# Nanobody recognition of tRNA(adenine(34)) deaminase

The target was tRNA(adenine(34)) deaminase, with the sequence: MNTNHTRFMNEAIKEAKIGLNEGGIPIGSVIVYKDQIIGRGHNQRVQNGNPLLHGEMDALQNAGRLDSSIYRESTIYSTLSPCIMCSGTIVHYKIPILVVGENETVKDTTMCEDFLIDNKIEIINMDVDECKSMMSTFIHNNKELWFEDISI

The starting nanobody, numbered sequentially rather than by an antibody scheme, was: QVQLVESGGGLVQAGGSLRLSCAASGFTVSKYAMWWYRQAPGKEREWVAAIFPKSDNSWYADSVKGRFTISRDNAKNTVYLQMNSLKPEDTAVYYCNVIAKDSGGDEKEYWGQGTQVTVSA

Predicted complex (target, then binder):
Amino acid sequence: MNTNHTRFMNEAIKEAKIGLNEGGIPIGSVIVYKDQIIGRGHNQRVQNGNPLLHGEMDALQNAGRLDSSIYRESTIYSTLSPCIMCSGTIVHYKIPILVVGENETVKDTTMCEDFLIDNKIEIINMDVDECKSMMSTFIHNNKELWFEDISI
Amino acid sequence: QVQLVESGGGLVQAGGSLRLSCAASGFTVSKYAMWWYRQAPGKEREWVAAIFPKSDNSWYADSVKGRFTISRDNAKNTVYLQMNSLKPEDTAVYYCNVIAKDSGGDEKEYWGQGTQVTVSA
């Protein structure tokens, strides 16, 4: 495993931990350009009352207005494989590499992952035990909030 | 100033028990998720256990589930790791970890210096 992937996934995990401390959904993301974090965030549904700010969306918002060439040379790290909204955004900006901490605690990631692959986005699943356990424990203790966030 | 100090490590025979302590200062342990990690020589640091902010809900790595228990004592501002049925593969330096706001309001990650646990066959 690339040592840079571990370093940046740990930063996404830090964002997830911050979200957990705030009483929110512990999903974190960072966007990296040329070995530098240019945006970081975590799910803000609870904190900001904002159903659009999943971790990836919050990280992109915080990266700010950038030239398209920067996105095309970036890697996005997320503690959990993205939903269709976030997958569409990754494709739209043509962020070529997505690194995820895990893809097990959300049902049926195949559709979004196939969509990303079909659009030339490389997906690396690090299968991180900490990410899986944090998210599965959160879901077990906060089912109503999680179902709300995934619209079920 | 946020500070974490681990203690309670030592040498123990397989099947034995130890209780690790993480004394915290500069923040209130009940307001934050608290984490235990461990690192064996030549290996990556791995997560062991965590406890939710503001509750007693806890979760564990599969390798320690059923044997280790994380808890906290809010009056002492201290987090514990009770380790039972210890195995040689539990040999590692154990670290406690928190992401907490310092006095300036900035969220930062803090680690203790670690405490050595050695489990002999």

All structures and changes in binding described here were computed predictions, not laboratory measurements.

## The binder's loops along the target helix from K14 to N21

The first round substituted I to Y at position 99, in the binder's CDR3, following which the nanobody was predicted to bind far more weakly. I99 had rested against target K14, K17 and I18 and made a backbone hydrogen bond to target N21. With tyrosine, the binder could not be placed reliably, which suggested that the site had little room for a large ring with a polar tip. The starting design remained the reference, the best so far and the basis for the next substitution.

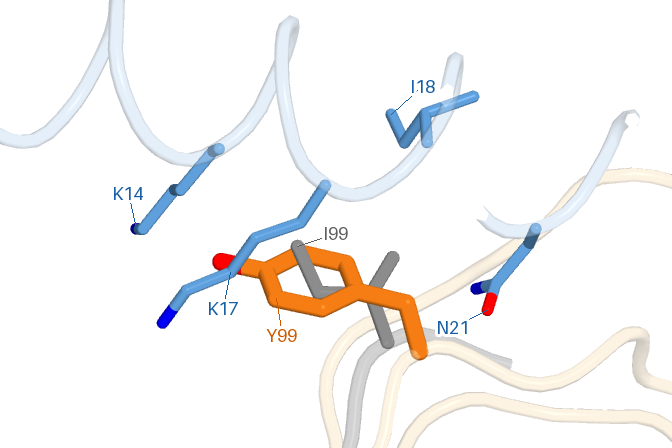
I to Y at position 99, with the old side chain in gray, the new one in orange, and target K14, K17, I18 and N21 in blue. Throughout, dashed lines are the polar contacts of just the one model drawn; the text goes by what most predictions agree on, which may be fewer bonds.

For Y to F at position 32, in CDR1, the predicted binding outlook was neutral, and the reference stood. Y32 had leaned on target N21, whereas phenylalanine only grazed it, and binder W35 lost its packing against target E130 and M134. Neither the hydroxyl nor those particular contacts appeared decisive.

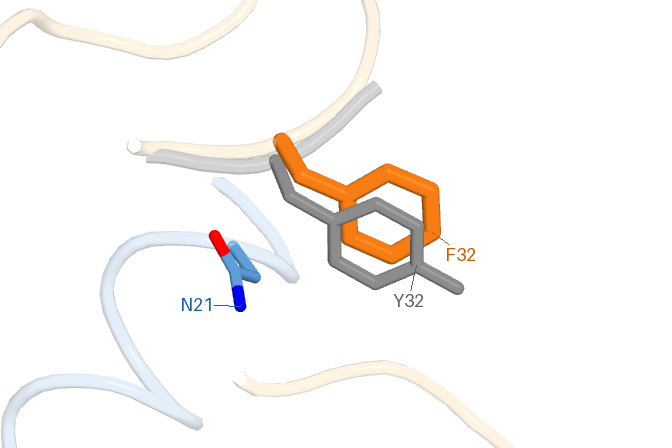
Y to F at position 32, shown with target N21.

The computed binding call for I to F at position 99 was a loss. Phenylalanine kept the packing against target K14, K17 and I18 and the backbone hydrogen bond to target N21. Nearby, however, binder E109 stopped packing against target K14, and binder W35 against target E130 and M134. The ring may have fitted only by disturbing its neighbours, although the same W35 contacts had gone without penalty in the previous round.

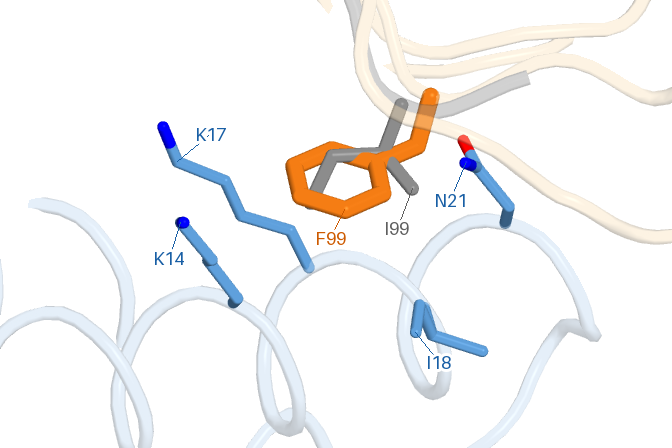
I to F at position 99, shown with target K14, K17, I18 and N21.

In essence, P to I at position 53, in CDR2, pushed predicted binding downward. Proline had sat against target L20, while isoleucine found no lasting partner. Binder W35 traded its packing on target E130 and M134 for contact with L20 and a hydrogen bond to E130, and binder W47 reached target D129. The new contacts did not compensate, perhaps because the proline ring had both covered the leucine and held the loop in shape.

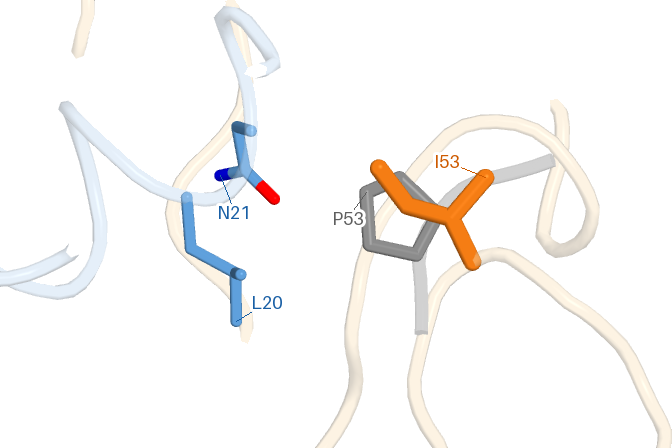
P to I at position 53, shown with target L20 and N21.

## CDR3 and the target's lysines

Owing to E to I at position 109, in CDR3, the modelled complex weakened greatly. Glutamate had both packed against target K14 and formed a salt bridge with it, and isoleucine kept only the packing. Binder N97 also lost its hydrogen bond to target K17, and binder Y37 its packing against target E130. Lysine offers a hydrocarbon stem and a charged tip, and covering the stem alone was apparently insufficient here.

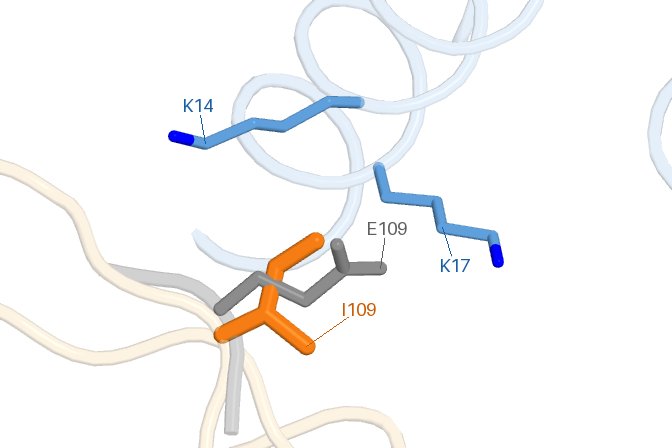
E to I at position 109, shown with target K14 and K17.

Following I to E at position 99, the binder was expected to hold the target far more weakly. No dependable bound arrangement emerged to replace the one in which isoleucine met target K14, K17 and I18. An acid might seem suited to a site flanked by lysines, but this position probably faced their nonpolar stems and I18, where a carboxylate would shed water for little return.

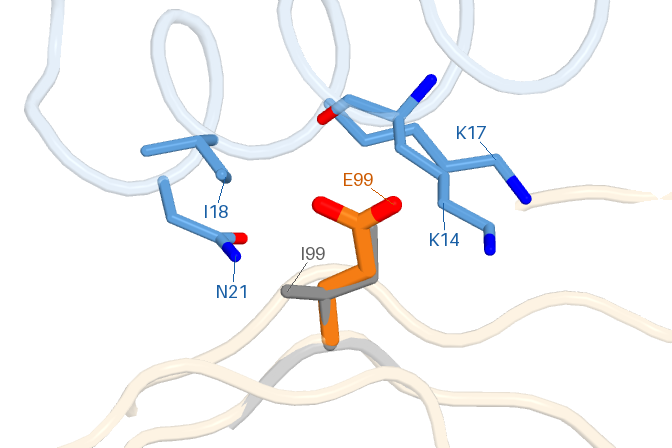
I to E at position 99, laid onto the reference's pose, with target K14, K17, I18 and N21.

The predicted outlook for E to L at position 109 was strongly negative. Leucine could not reproduce the salt bridge from glutamate to target K14, and the variant's placement was too uncertain for new contacts to be read. A second hydrophobic shape had fared like the first, pointing to the missing charge as the likely cause.

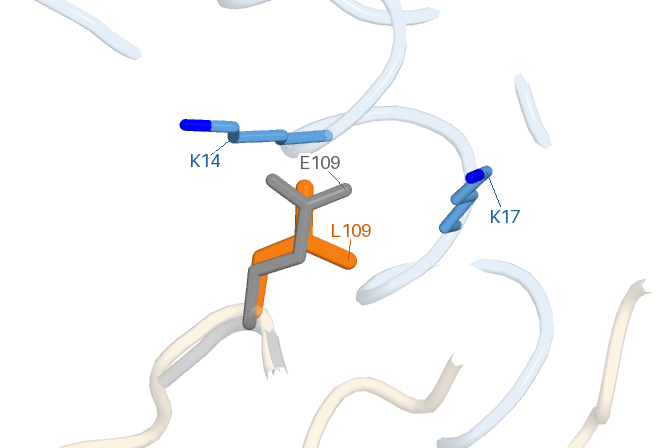
E to L at position 109, laid onto the reference's pose, with target K14 and K17.

For E to V at position 109, the computed call was a large loss. Valine had neither the reach nor the charge with which glutamate had engaged target K14, and again no trustworthy complex was obtained. The three aliphatic replacements together suggested that this position needed an acid. The starting design was still the reference.

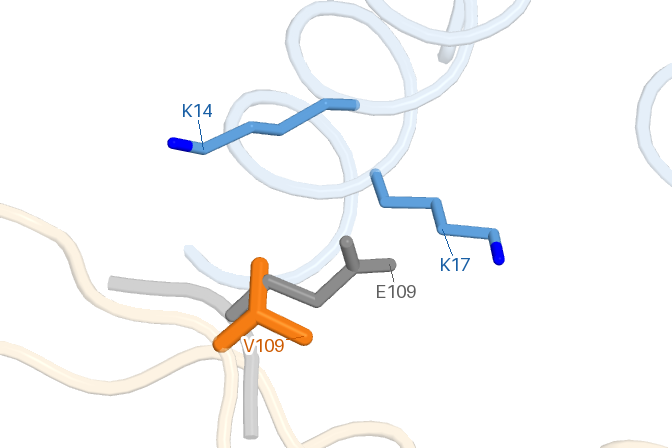
E to V at position 109, shown with target K14 and K17.

## Around target N21 and the interface rim

In effect, K to R at position 54, in CDR2, moved predicted binding upward. Lysine had made no persistent contact, whereas arginine donated a hydrogen bond to the backbone of target N21. Both residues are positive, so the benefit plausibly came from the longer reach and broad, flat end of arginine. This variant became the reference.

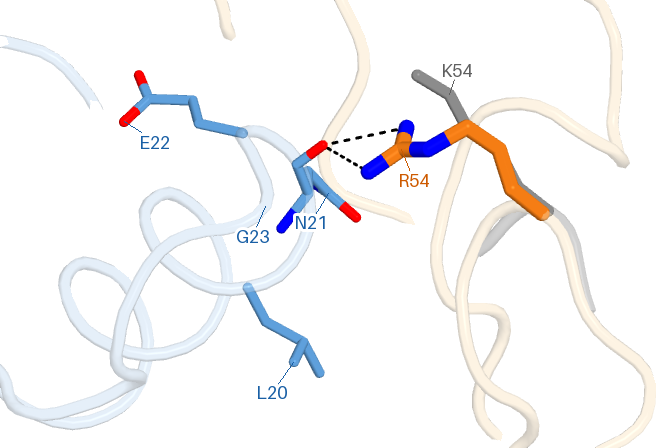
K to R at position 54, shown with target L20, N21, E22 and G23.

Owing to I to V at position 99, the predicted complex strengthened. Although one carbon smaller, valine preserved the packing against target K14, K17 and I18 and the backbone hydrogen bond to target N21. Meanwhile, the salt bridge from binder E109 moved from target K14 to K17. The smaller side chain may have filled the site adequately while letting the surrounding charges pair more favorably. V99 joined R54 in the reference.

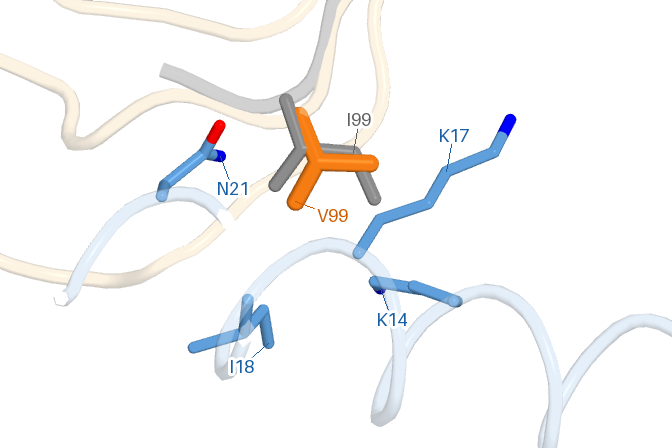
I to V at position 99, shown with target K14, K17, I18 and N21.

After R to T at position 54, the nanobody was predicted to bind more weakly. The hydrogen bond to the backbone of target N21 disappeared, and threonine formed nothing stable in its place. Its hydroxyl can donate such a bond, but the side chain was probably too short to span the gap.

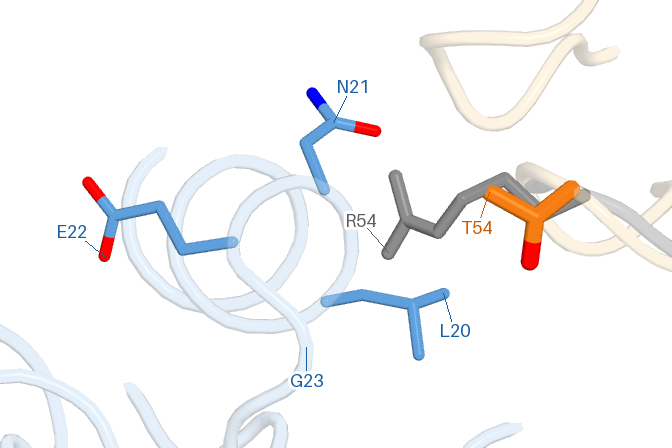
R to T at position 54, shown with target L20, N21, E22 and G23.

For K to R at position 101, in CDR3, the computed outlook was negative. Neither residue touched the target consistently, so the contacts did not explain the result. The exchange that had helped at position 54 did not transfer to this site, and K101 was kept.

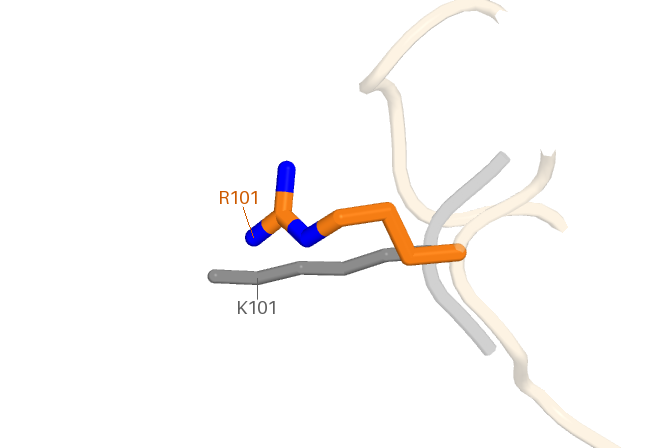
K to R at position 101, with no target residue near enough to be drawn.

The predicted binding call for R to W at position 54 was essentially no change. Tryptophan gave up the hydrogen bond to the backbone of target N21 and gained no regular contact, so that bond could not be the whole account of this position. Arginine and tryptophan share a large, planar group that lysine and threonine lack, but the contacts did not show how this might help. The reference retained R54.

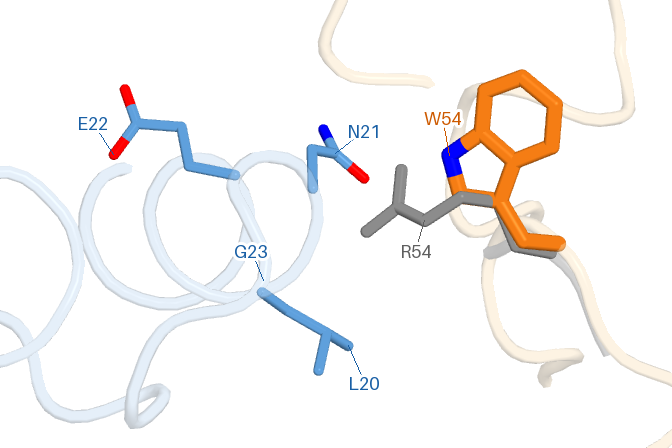
R to W at position 54, shown with target L20, N21, E22 and G23.

Put simply, K to D at position 31, in CDR1, pushed computed binding upward. Both residues merely brushed target N21, leaving the gain unexplained by direct contacts. Reversing the charge might have altered longer-range electrostatics or the preferred shape of the loop. D31 was carried forward with R54 and V99 as the new reference.

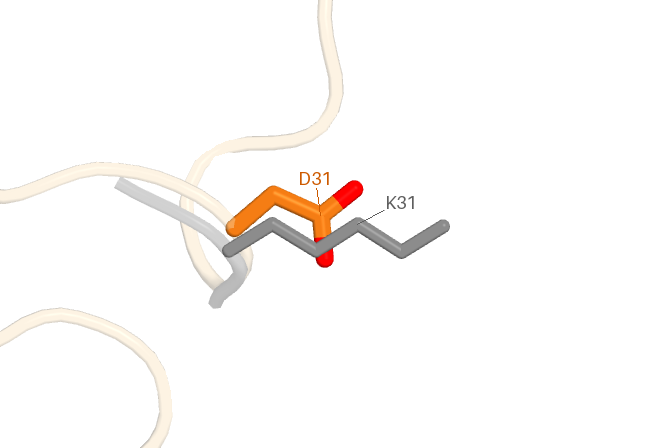
K to D at position 31, with no target residue near enough to be drawn.

## The surface around target K17, L20 and E130

As a result of A to V at position 33, in CDR1, the modelled complex weakened sharply. Valine kept alanine's backbone hydrogen bond to target N21 and added packing against target L20. Binder W35 also reached L20, and binder E107 gained a backbone hydrogen bond to target K14. However, binder P53 came away from target L20, and binder W35 and W47 both came away from target E130. The extra methyl groups seemed to act as a wedge, making a local contact at the expense of the wider fit.

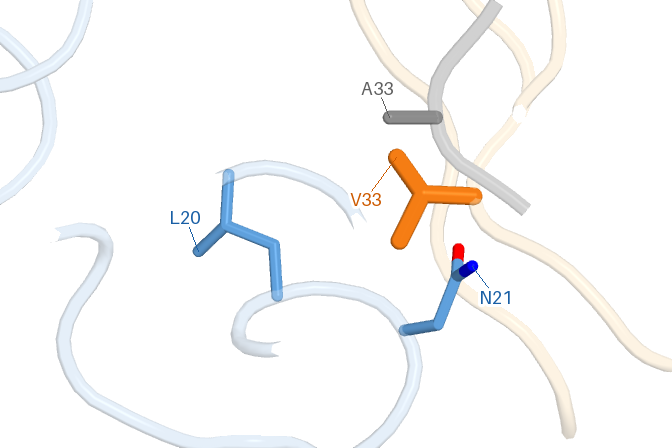
A to V at position 33, shown with target L20 and N21.

Following N to G at position 97, in CDR3, the binder was expected to bind more weakly. Asparagine had hydrogen-bonded to target K17, and glycine had no side chain to offer. A new backbone hydrogen bond between binder E107 and target K14 did not make up the difference. The loss probably reflected a missing partner for the lysine's charged tip, possibly with added flexibility at the base of the loop.

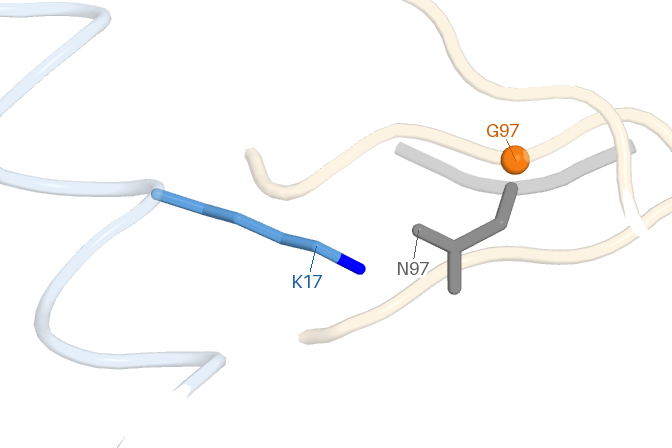
N to G at position 97, shown with target K17.

The predicted outlook for W to E at position 35, in CDR1, was strongly negative. Tryptophan had spanned target K17, E130 and M134. Glutamate still packed against K17 and formed a salt bridge with it, but left M134 and brought its negative charge close to E130. Binder E109 lost its own bridge to target K17 and binder Y37 its packing on target E130, while binder N57 gained packing on target N141. One salt bridge had thus replaced another, at the likely cost of repulsion and a broad aromatic surface.

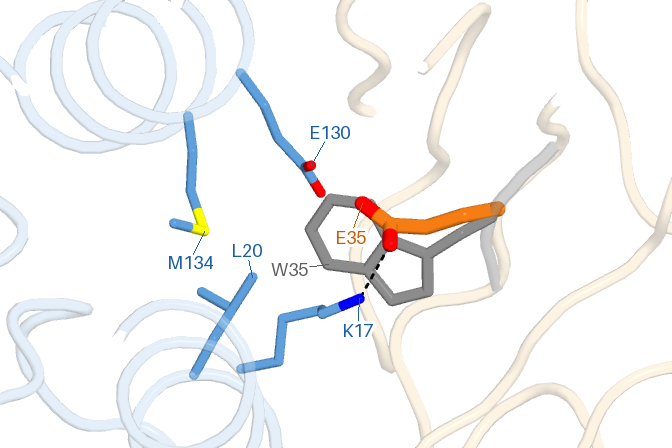
W to E at position 35, shown with target K17, L20, E130 and M134.

The computed call for V to L at position 99 was a loss. Leucine made the same contacts as valine with target K14, K17, I18 and N21, but the salt bridge from binder E109 returned from target K17 to K14, as with isoleucine. This supported the inference that bulk at position 99 influenced which lysine the acid could engage. V99 stayed in the reference.

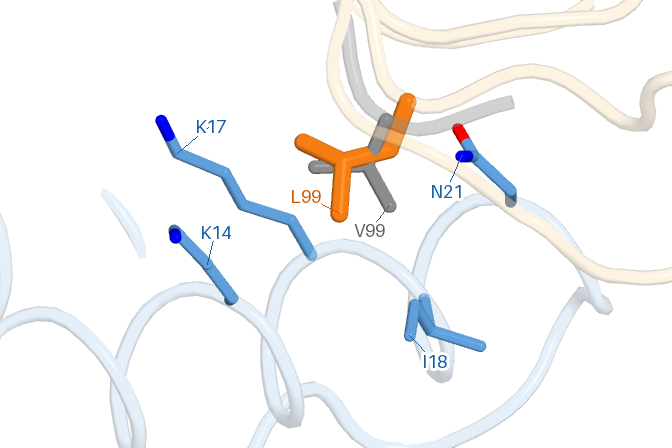
V to L at position 99, shown with target K14, K17, I18 and N21.

## The interface as a whole

The best design combined K to D at position 31, K to R at position 54 and I to V at position 99. It was predicted to bind far better than the starting nanobody, and its interface was modelled with confidence.

Its sequence was: QVQLVESGGGLVQAGGSLRLSCAASGFTVSDYAMWWYRQAPGKEREWVAAIFPRSDNSWYADSVKGRFTISRDNAKNTVYLQMNSLKPEDTAVYYCNVVAKDSGGDEKEYWGQGTQVTVSA

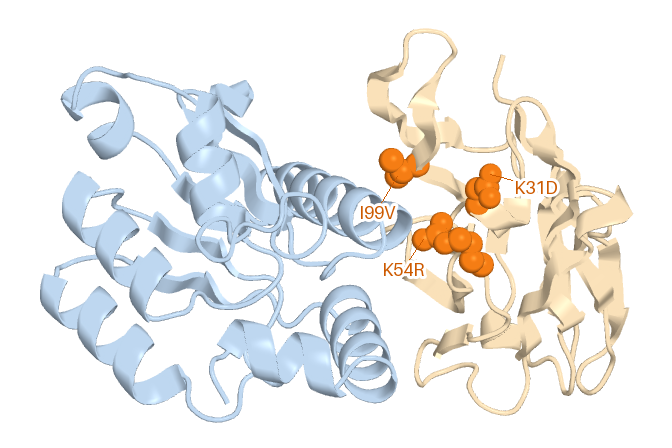
The whole final complex, with the target in pale blue, the binder in pale orange, and the side chains that differ from the start as orange spheres.

The predictions favored a binder that satisfied both parts of the target's lysines. Binder W35 and V99 supplied packing around target K17, while binder Y37, N97 and E109 supplied hydrogen bonds and a countercharge. Among the residues tried, this meant a broad aromatic at position 35, a polar amide at 97, a compact, branched hydrophobe at 99 and an acid at 109. Beside target L20 and N21, the preference was for a small alanine at binder position 33 and proline at 53, with either tyrosine or phenylalanine at 32. At the rim, aspartate at 31 and arginine or tryptophan at 54 were favored for less certain reasons.

Binder W47, F52 and W59 laid aromatic side chains along the target helix from D129 to F138, and binder N57 hydrogen-bonded to target N141. Like Y37, these were never varied, so their preferences remained untested. The predictions argued against extra bulk at binder positions 33 and 99, an acid at 35 or 99, an aliphatic residue at 109, and the loss of the side chain at 97. They also disfavored isoleucine at 53, threonine at 54 and arginine at 101, and they did not reward a new contact when the surrounding fit was given up to make it.